# Nanobody replacements against a Burkholderiales DUF4936 family protein

Target, a DUF4936 family protein from a Burkholderiales bacterium: MNAPSYFVWYRLAGDACEARSAVTAMMLDVAIDCGVVGRLMKRADDPSTWMEVYEAVDDPDAFEHALAEALARHGTADYADGGRHVERFVACGALDGE

Starting nanobody, numbered sequentially along the chain: QVQLQESGGGLVQAGDSLRLSCTTSGSSLDRKNMGWFRQAPGEEREFGASITSDGSTNYADSVKGRFTISRDNAKNTVYLQMNSLKAEDTAVYYCAARDVSPPGRGTRSTYWGQGTQVTVSS

Structure prediction before any mutation:
Amino acid sequence: MNAPSYFVWYRLAGDACEARSAVTAMMLDVAIDCGVVGRLMKRADDPSTWMEVYEAVDDPDAFEHALAEALARHGTADYADGGRHVERFVACGALDGE
Amino acid sequence: QVQLQESGGGLVQAGDSLRLSCTTSGSSLDRKNMGWFRQAPGEEREFGASITSDGSTNYADSVKGRFTISRDNAKNTVYLQMNSLKAEDTAVYYCAARDVSPPGRGTRSTYWGQGTQVTVSS
């Protein structure tokens, strides 16, 4: 099974500058603890929808623990109206033969 | 109280090497995950490299193969060896630390140094 990638999306609640600062600080903590570097994006046709992307996570248990701790530390969930929606994807192995 | 002090920054030419040091006081390194981050003018602080307490290393794609993080726990010091420097590497470089502890109640602090300026001219 290939290393999963994590896509975390939510509708932004509250101040965008404060939310960006909280998410950034959360991502720095995760990078220190497990080396997974996040990217923050917004939906092109709905800029109030944000997505955090964490690609090819080699140790999902360590990553999920680090993210949960950093989320709690920085209060990042407060900026996600209706909650944070997490999706996990793995590479399509059949395409690797091309 | 944990304090981090970076050193080794300066002005260099593209293609040069620099070695940054981060010395801790007030606590030992043996139970800490350590990282180097950088912040260019007008940009957010970004990850460069990390080294866990057990020695595992991670690098941002932009520095992989050129930068090497290492630790010397006896000297309470973490190093960043920066080779083949580019103008794009110009930034303030920050050392950061997080305690490694068992899962528990509450959250752990992140300790940051004051930063050291690295300027790479072409």
């Amino acid at each position: 099974m290939n290393a999963p990638s994590y896509f975390v999306w939510y509708r932004l609640a509250g101040d965008a500058c404060e939310a960006r600062s909280a998410v950034t600080a959360m991502m720095l903590d995760v990078a220190i603890d497990c080396g997974v570097v996040g990217r923050l994006m917004k939906r092109a046709d709905d800029p109030s929808t944000w997505m955090e992307v964490y690609e090819a996570v080699d140790d999902p248990d360590a990553f999920e623990h680090a993210l949960a701790e950093a989320l709690a530390r920085h209060g990042t969930a407060d900026y996600a109206d209706g909650g944070r929606h997490v999706e996990r994807f793995v590479a399509c192995g059949a395409l690797d033969g091309e | 109280q944990v304090q981090l002090q970076e050193s080794g920054g300066g002005l260099v030419q593209a293609g040069d090497s620099l070695r940054l040091s981060c010395t801790t006081s007030g606590s030992s390194l043996d139970r800490k995950n350590m990282g180097w981050f950088r912040q260019a003018p007008g940009e957010e602080r970004e990850f460069g490299a990390s080294i866990t307490s057990d020695g595992s290393t991670n690098y941002a794609d932009s520095v992989k193969g050129r930068f090497t993080i290492s630790r010397d726990n006896a000297k309470n010091t973490v190093y960043l060896q920066m080779n083949s420097l580019k103008a794009e590497d110009t930034a303030v470089y920050y050392c950061a630390a997080r305690d490694v502890s068992p899962p528990g109640r509450g959250t752990r602090s992140t300790y940051w140094g004051q930063g050291t300026q690295v300027t790479v001219s072409s």

All structures and binding changes described here are computational predictions, not experimental observations.

## Round 1: N33→D and T107→F

Binder N33 (CDR1) grazed target I32 and D33, while T107 (CDR3) rested against target A72 and R73. The pair ranked worse than the starting design, which remained the reference. In a different pose, binder D33 lay against target I32, and F107 only brushed target R73. Another carboxylate near target D33 may have been unfavorable, but neither replacement was tested alone.

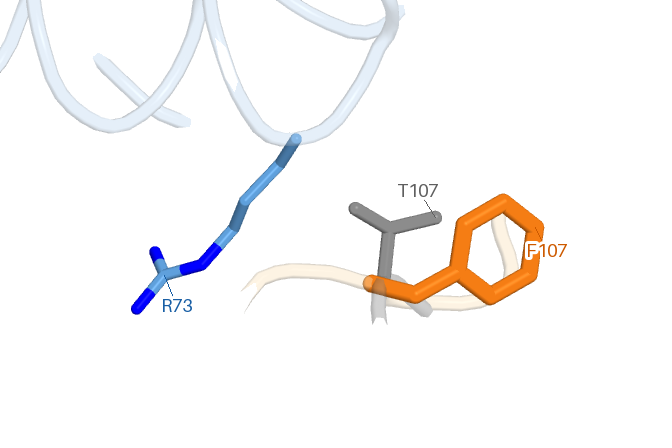
T107→F near target R73, with the old binder laid onto the new pose (old side chain gray, new orange, target residues blue). Throughout, dashed lines are the polar contacts of just the one model drawn; the text follows the consensus of the predictions, so the two can differ.

## Round 2: R98→K and S109→K

In CDR3, R98 lay against target D29, I32 and D33 and formed salt bridges with target D29, D33 and E69, despite the nearby positive charge of target R73. Binder S109 grazed that arginine. The replacements gave a predicted loss. K98 kept only the D33 bridge and left target I32, while K109 made no stable contact. Lysine may bridge several carboxylates less well than arginine's broad guanidinium group.

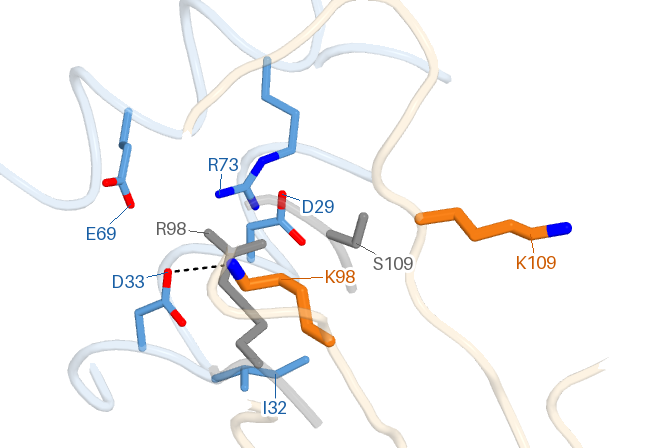
R98→K and S109→K with target D29, I32, D33, E69 and R73.

## Round 3: S50→I

Binder S50 (CDR2) sat against target I32. With isoleucine, the modelled interface deteriorated sharply. I50 reached target A31 as well, and new hydrogen bonds to the target backbone appeared elsewhere, but binder F37, N58 and T107 lost packing against target A31, G35 and A72, respectively. The branched side chain probably unsettled its neighbors.

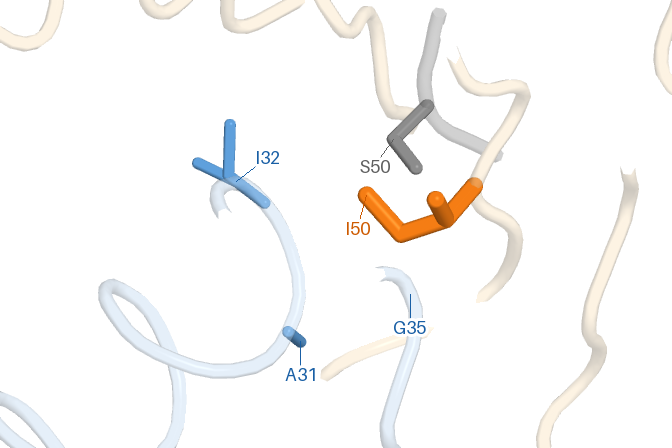
S50→I with target A31, I32 and G35.

## Round 4: N33→S

Binder N33, in light contact with target I32 and D33, was shortened to serine. This was predicted to destabilize the complex greatly. S33 grazed the same residues, so the contacts did not explain the result.

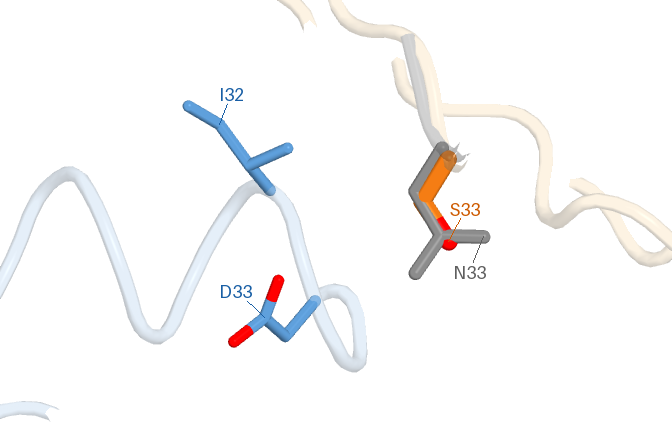
N33→S with target I32 and D33.

## Round 5: N58→S and R98→Y

Binder N58 (CDR2) lay against target loop residue G35, and binder R98 paired with the target's acidic cluster. The variant ranked far worse and could not be placed reliably on the target. Losing the arginine's charge was a plausible cause, although N58→S may have contributed.

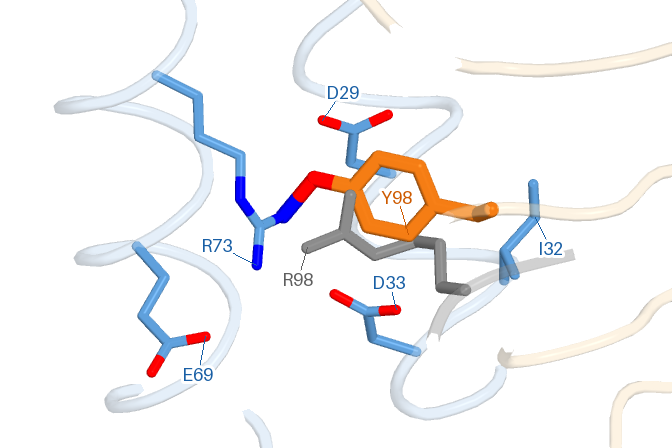
R98→Y with target D29, I32, D33, E69 and R73.

## Round 6: S109→W

Binder S109 had only marginal contact with target R73. Tryptophan produced a large predicted loss and left the binding mode uncertain. The bulky indole may not have fitted beside the target or within CDR3.

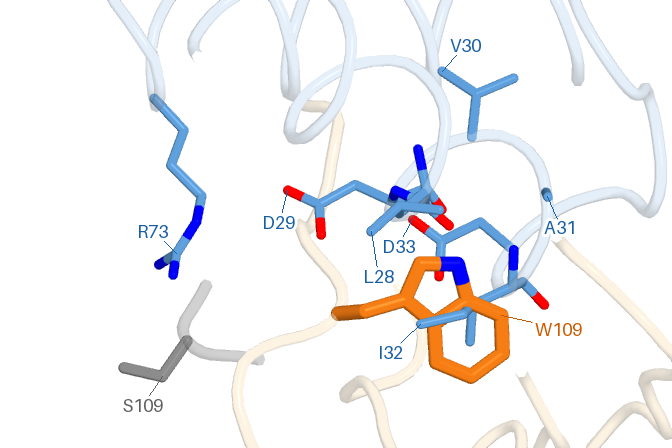
S109→W laid onto the earlier design's pose, with target L28 through D33 and R73.

## Round 7: N58→L

Leucine replaced the binder asparagine adjoining target G35. It was expected to reduce affinity substantially. The pose shifted and L58 met target C34 instead, while binder R98 lost packing against target D33 and binder T107 left target A72 and R73. This disturbance of CDR3 apparently outweighed a new hydrogen bond from binder S50 to the target I32 backbone.

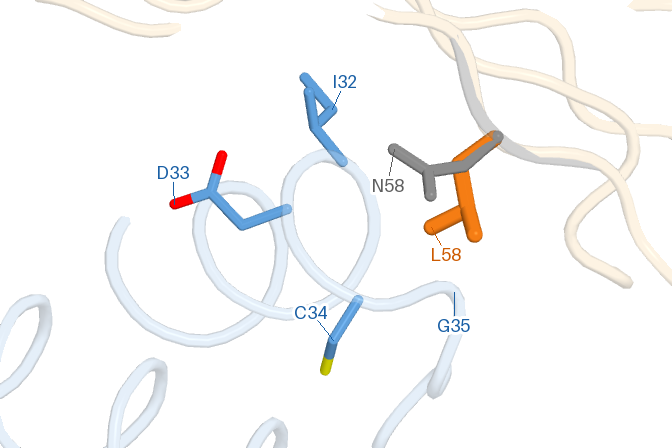
N58→L with target I32, D33, C34 and G35, the old binder laid onto the new pose.

## Round 8: R98→D

This replacement reversed the binder charge facing target D29, D33 and E69. The design ranked far worse, and no dependable pose emerged. Aspartate presumably exchanged attraction for repulsion, consistent with the poor results of the other variants lacking R98.

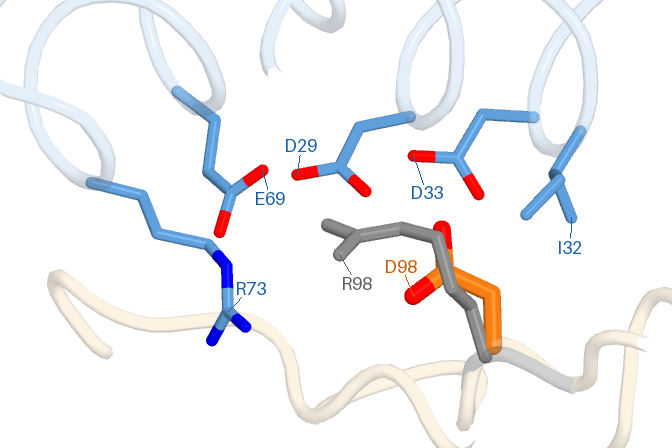
R98→D laid onto the earlier design's pose, with target D29, I32, D33, E69 and R73.

## Round 9: A96→Y and T107→Q

In CDR3, A96 contacted target I32, and T107 contacted target A72 and R73. The combination was predicted to destabilize the complex severely, and its geometry was unresolved. Tyrosine may have crowded target I32, though the two effects could not be separated.

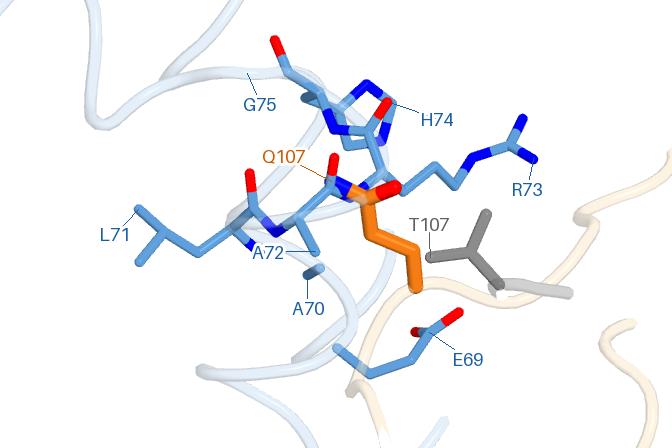
T107→Q laid onto the earlier design's pose, with target E69 through G75.

## Round 10: N58→Y

Tyrosine replaced binder N58, next to target G35. The modelled interface improved, and this design became the reference. Y58 covered both target C34 and G35. Binder S50 gained a hydrogen bond to the target I32 backbone, and binder S109 settled against target R73. Binder T107 traded its packing for a backbone hydrogen bond to that arginine, while binder F37 left target A31. A flat ring probably suited the exposed glycine-containing loop better than branched leucine had.

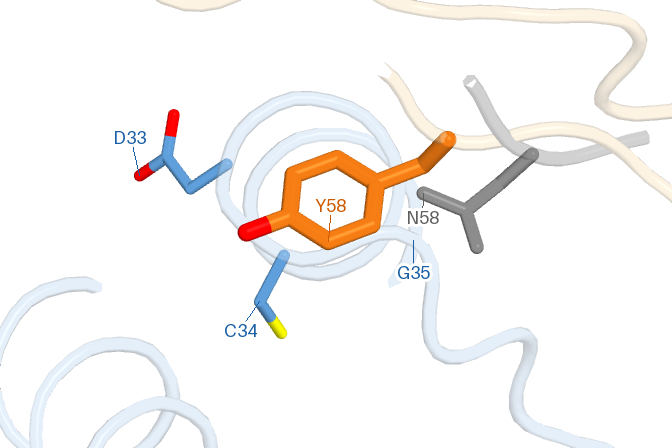
N58→Y with target D33, C34 and G35.

## Round 11: P102→V and T110→V

In CDR3, P102 rested on target R73, and T110 was hydrogen-bonded to target D29. The pair gave a predicted gain and, together with Y58, formed the new reference. V102 only skimmed target R73, whereas V110 nestled against target L28 and I32. Binder S109 took over hydrogen bonding to target D29. The salt bridges from binder R98 to target D29 and binder E44 to target R20 disappeared, as did binder T107's hydrogen bond. Nonpolar contact with the helix may have compensated, but neither valine was tested alone.

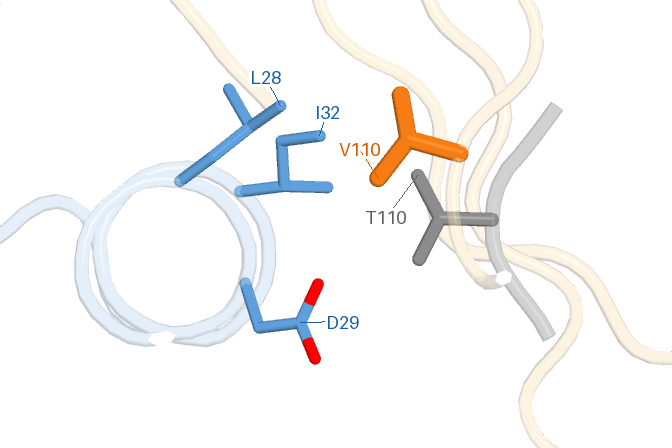
T110→V with target L28, D29 and I32.

## Round 12: P103→T

Binder P103 (CDR3) had no persistent target contact. Threonine ranked about level with the reference and was not retained. T103 brushed target R73, and binder S109 lost its hydrogen bond to target D29, suggesting that this bond was dispensable.

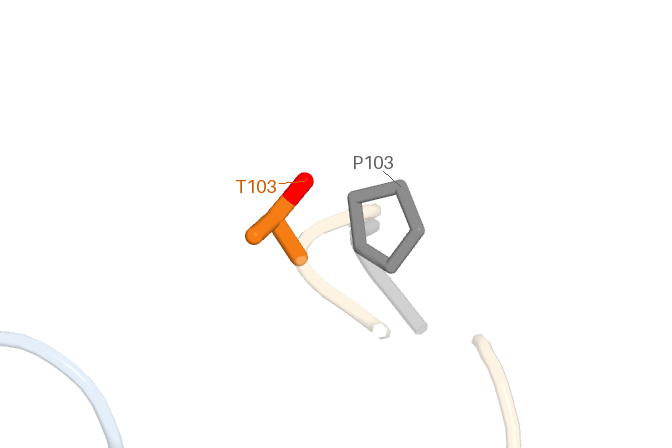
P103→T, with no target residue close enough to be drawn.

## Round 13: M34→I and R105→P

Binder M34 (CDR1) grazed target I32, while R105 (CDR3) lay against target G75 and formed a salt bridge with target D78. Expected affinity was essentially unchanged, and the reference stood. I34 remained marginal, and P105 only skimmed target A72 and R73. The lost bridge apparently mattered little.

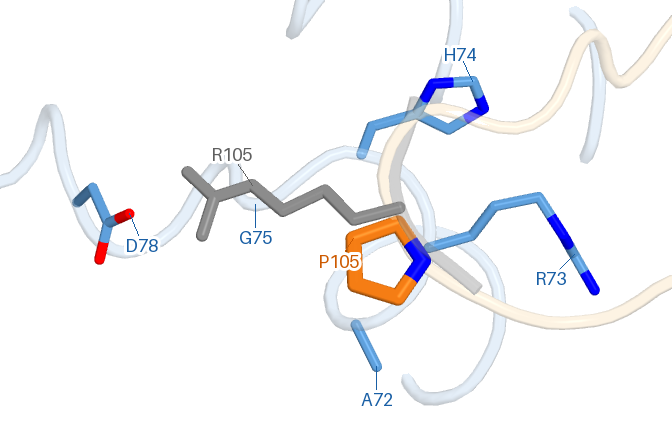
R105→P with target A72, R73, H74, G75 and D78.

## Round 14: P103→T and R105→P

These replacements combined the non-contacting binder position 103 with the binder arginine paired to target D78. There was no appreciable predicted gain or loss, and neither was kept. T103 brushed target R73, and P105 brushed target A72 and R73, again suggesting a tolerant stretch of CDR3.

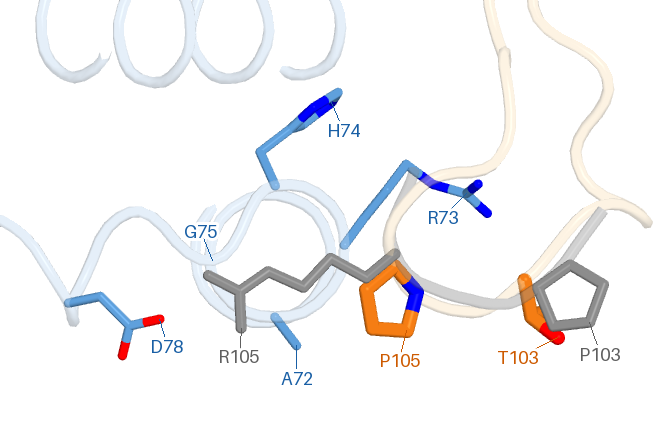
R105→P and P103→T with target A72, R73, H74, G75 and D78.

## Round 15: R105→P

Binder R105, the partner of target G75 and D78, was now replaced alone. The modelled interface neither improved nor deteriorated, so arginine stayed. P105 made glancing contacts from target A72 to G75. The salt bridge was probably worth little, or proline's rigidity offset its loss.

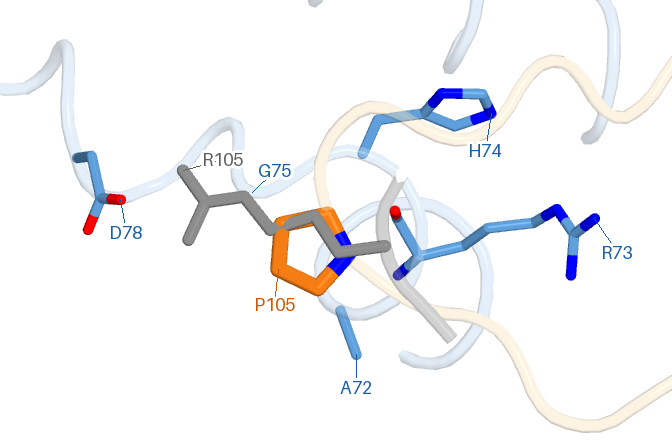
R105→P alone, with target A72, R73, H74, G75 and D78.

## Round 16: G104→S

Binder G104 (CDR3) lay just within reach of target R73. Serine left predicted stability about the same and was not adopted. S104 stayed peripheral, and closer contact between binder P103 and target R73 brought no evident benefit.

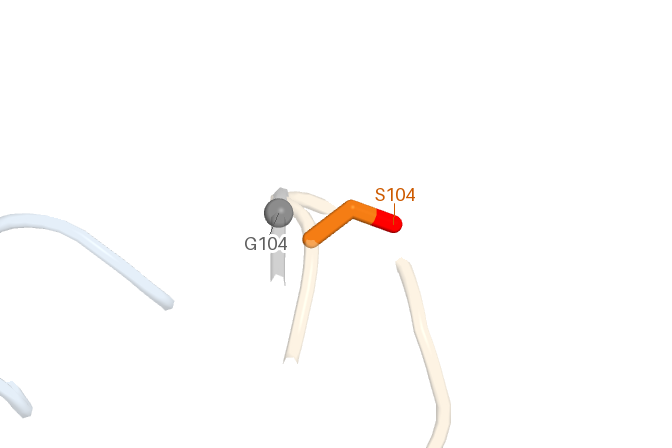
G104→S, with no target residue near enough to be shown.

## Round 17: A96→Y and R105→Q

In the reference, binder A96 only grazed target I32, and binder R105 bridged to target D78. The variant ranked far worse. Y96 pressed against target I32 and hydrogen-bonded to target D29, while Q105 merely brushed target R73. Binder R98, S109 and V110 lost contacts with target I32, D29 and L28, respectively. Because position 105 had tolerated proline, crowding by tyrosine was the likelier, though unproven, cause.

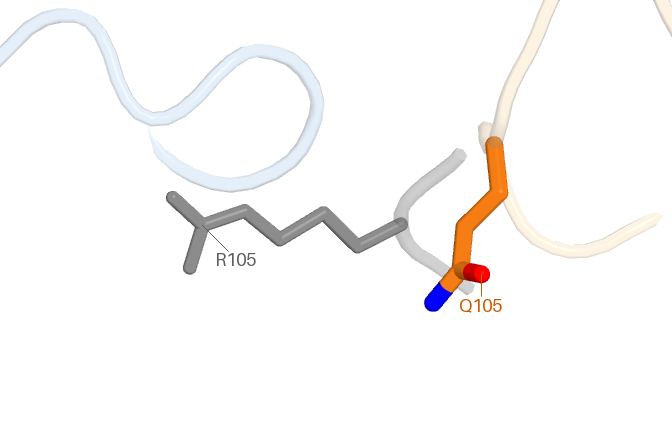
R105→Q with the old binder laid onto the new pose and no target residue close enough to be drawn.

## Round 18: Y58→M and R105→E

Binder Y58 covered target C34 and G35, and binder R105 contacted target G75 and D78. Replacing both was expected to reduce affinity greatly. M58 kept the same partners, whereas E105 made no lasting contact. Loss of the ring, repulsion from target D78, or both could have been responsible.

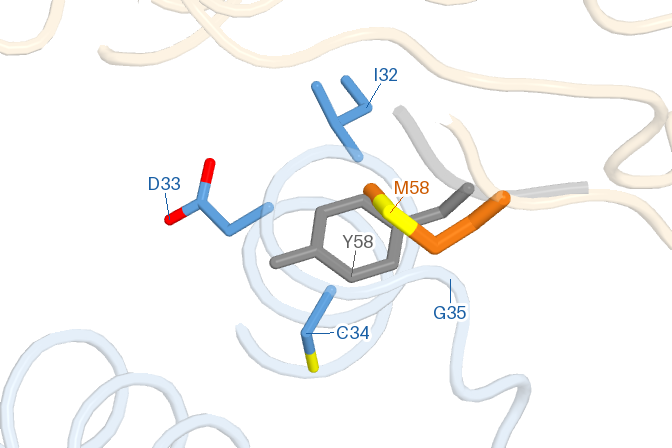
Y58→M with target I32, D33, C34 and G35.

## Round 19: R108→P

Binder R108 (CDR3) had initially formed salt bridges with target D33 and E69 but had no stable contact in the reference. Proline ranked about the same and was not kept. P108 also stayed clear of the target, which probably explained the tolerance.

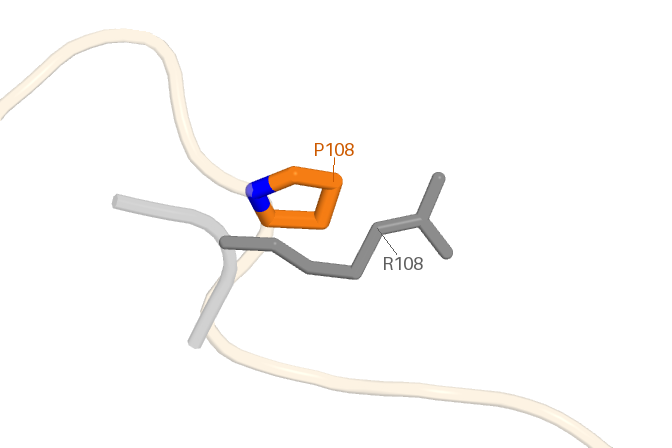
R108→P, with no target residue within drawing range.

## Final design and target preferences

The best design carried N58→Y, P102→V and T110→V and ranked far better than the start, with a confidently predicted interface.

Final sequence: QVQLQESGGGLVQAGDSLRLSCTTSGSSLDRKNMGWFRQAPGEEREFGASITSDGSTYYADSVKGRFTISRDNAKNTVYLQMNSLKAEDTAVYYCAARDVSVPGRGTRSVYWGQGTQVTVSS

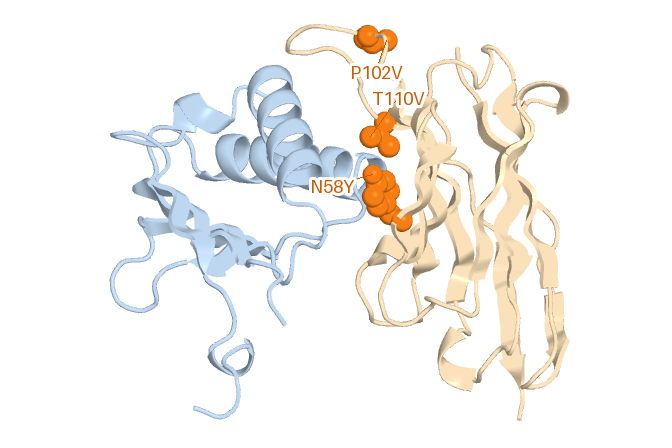
The final complex, with the target pale blue, the binder pale orange and side chains differing from the start as orange spheres.

The predictions favored nonpolar cover for the target helix at L28, A31 and I32, supplied by binder V110 and framework residues F37, F47 and W112. They favored aromatic Y58 over the target loop at C34 and G35, and arginine at binder position 98, lying along target D29 and I32 and bridging to target D33. Binder N33 hydrogen-bonded to target D33 and S50 to the target I32 backbone, and both were best left unchanged. Framework K64 added an untested salt bridge to target D58.

Binder positions 103, 104, 105 and 108 tolerated some replacements without predicted benefit. The predictions argued against serine at binder position 33, isoleucine at 50, leucine at 58, aspartate at 98 and tryptophan at 109. Tyrosine at 96 and glutamate at 105 also appeared unfavorable, although both were tested only in combinations.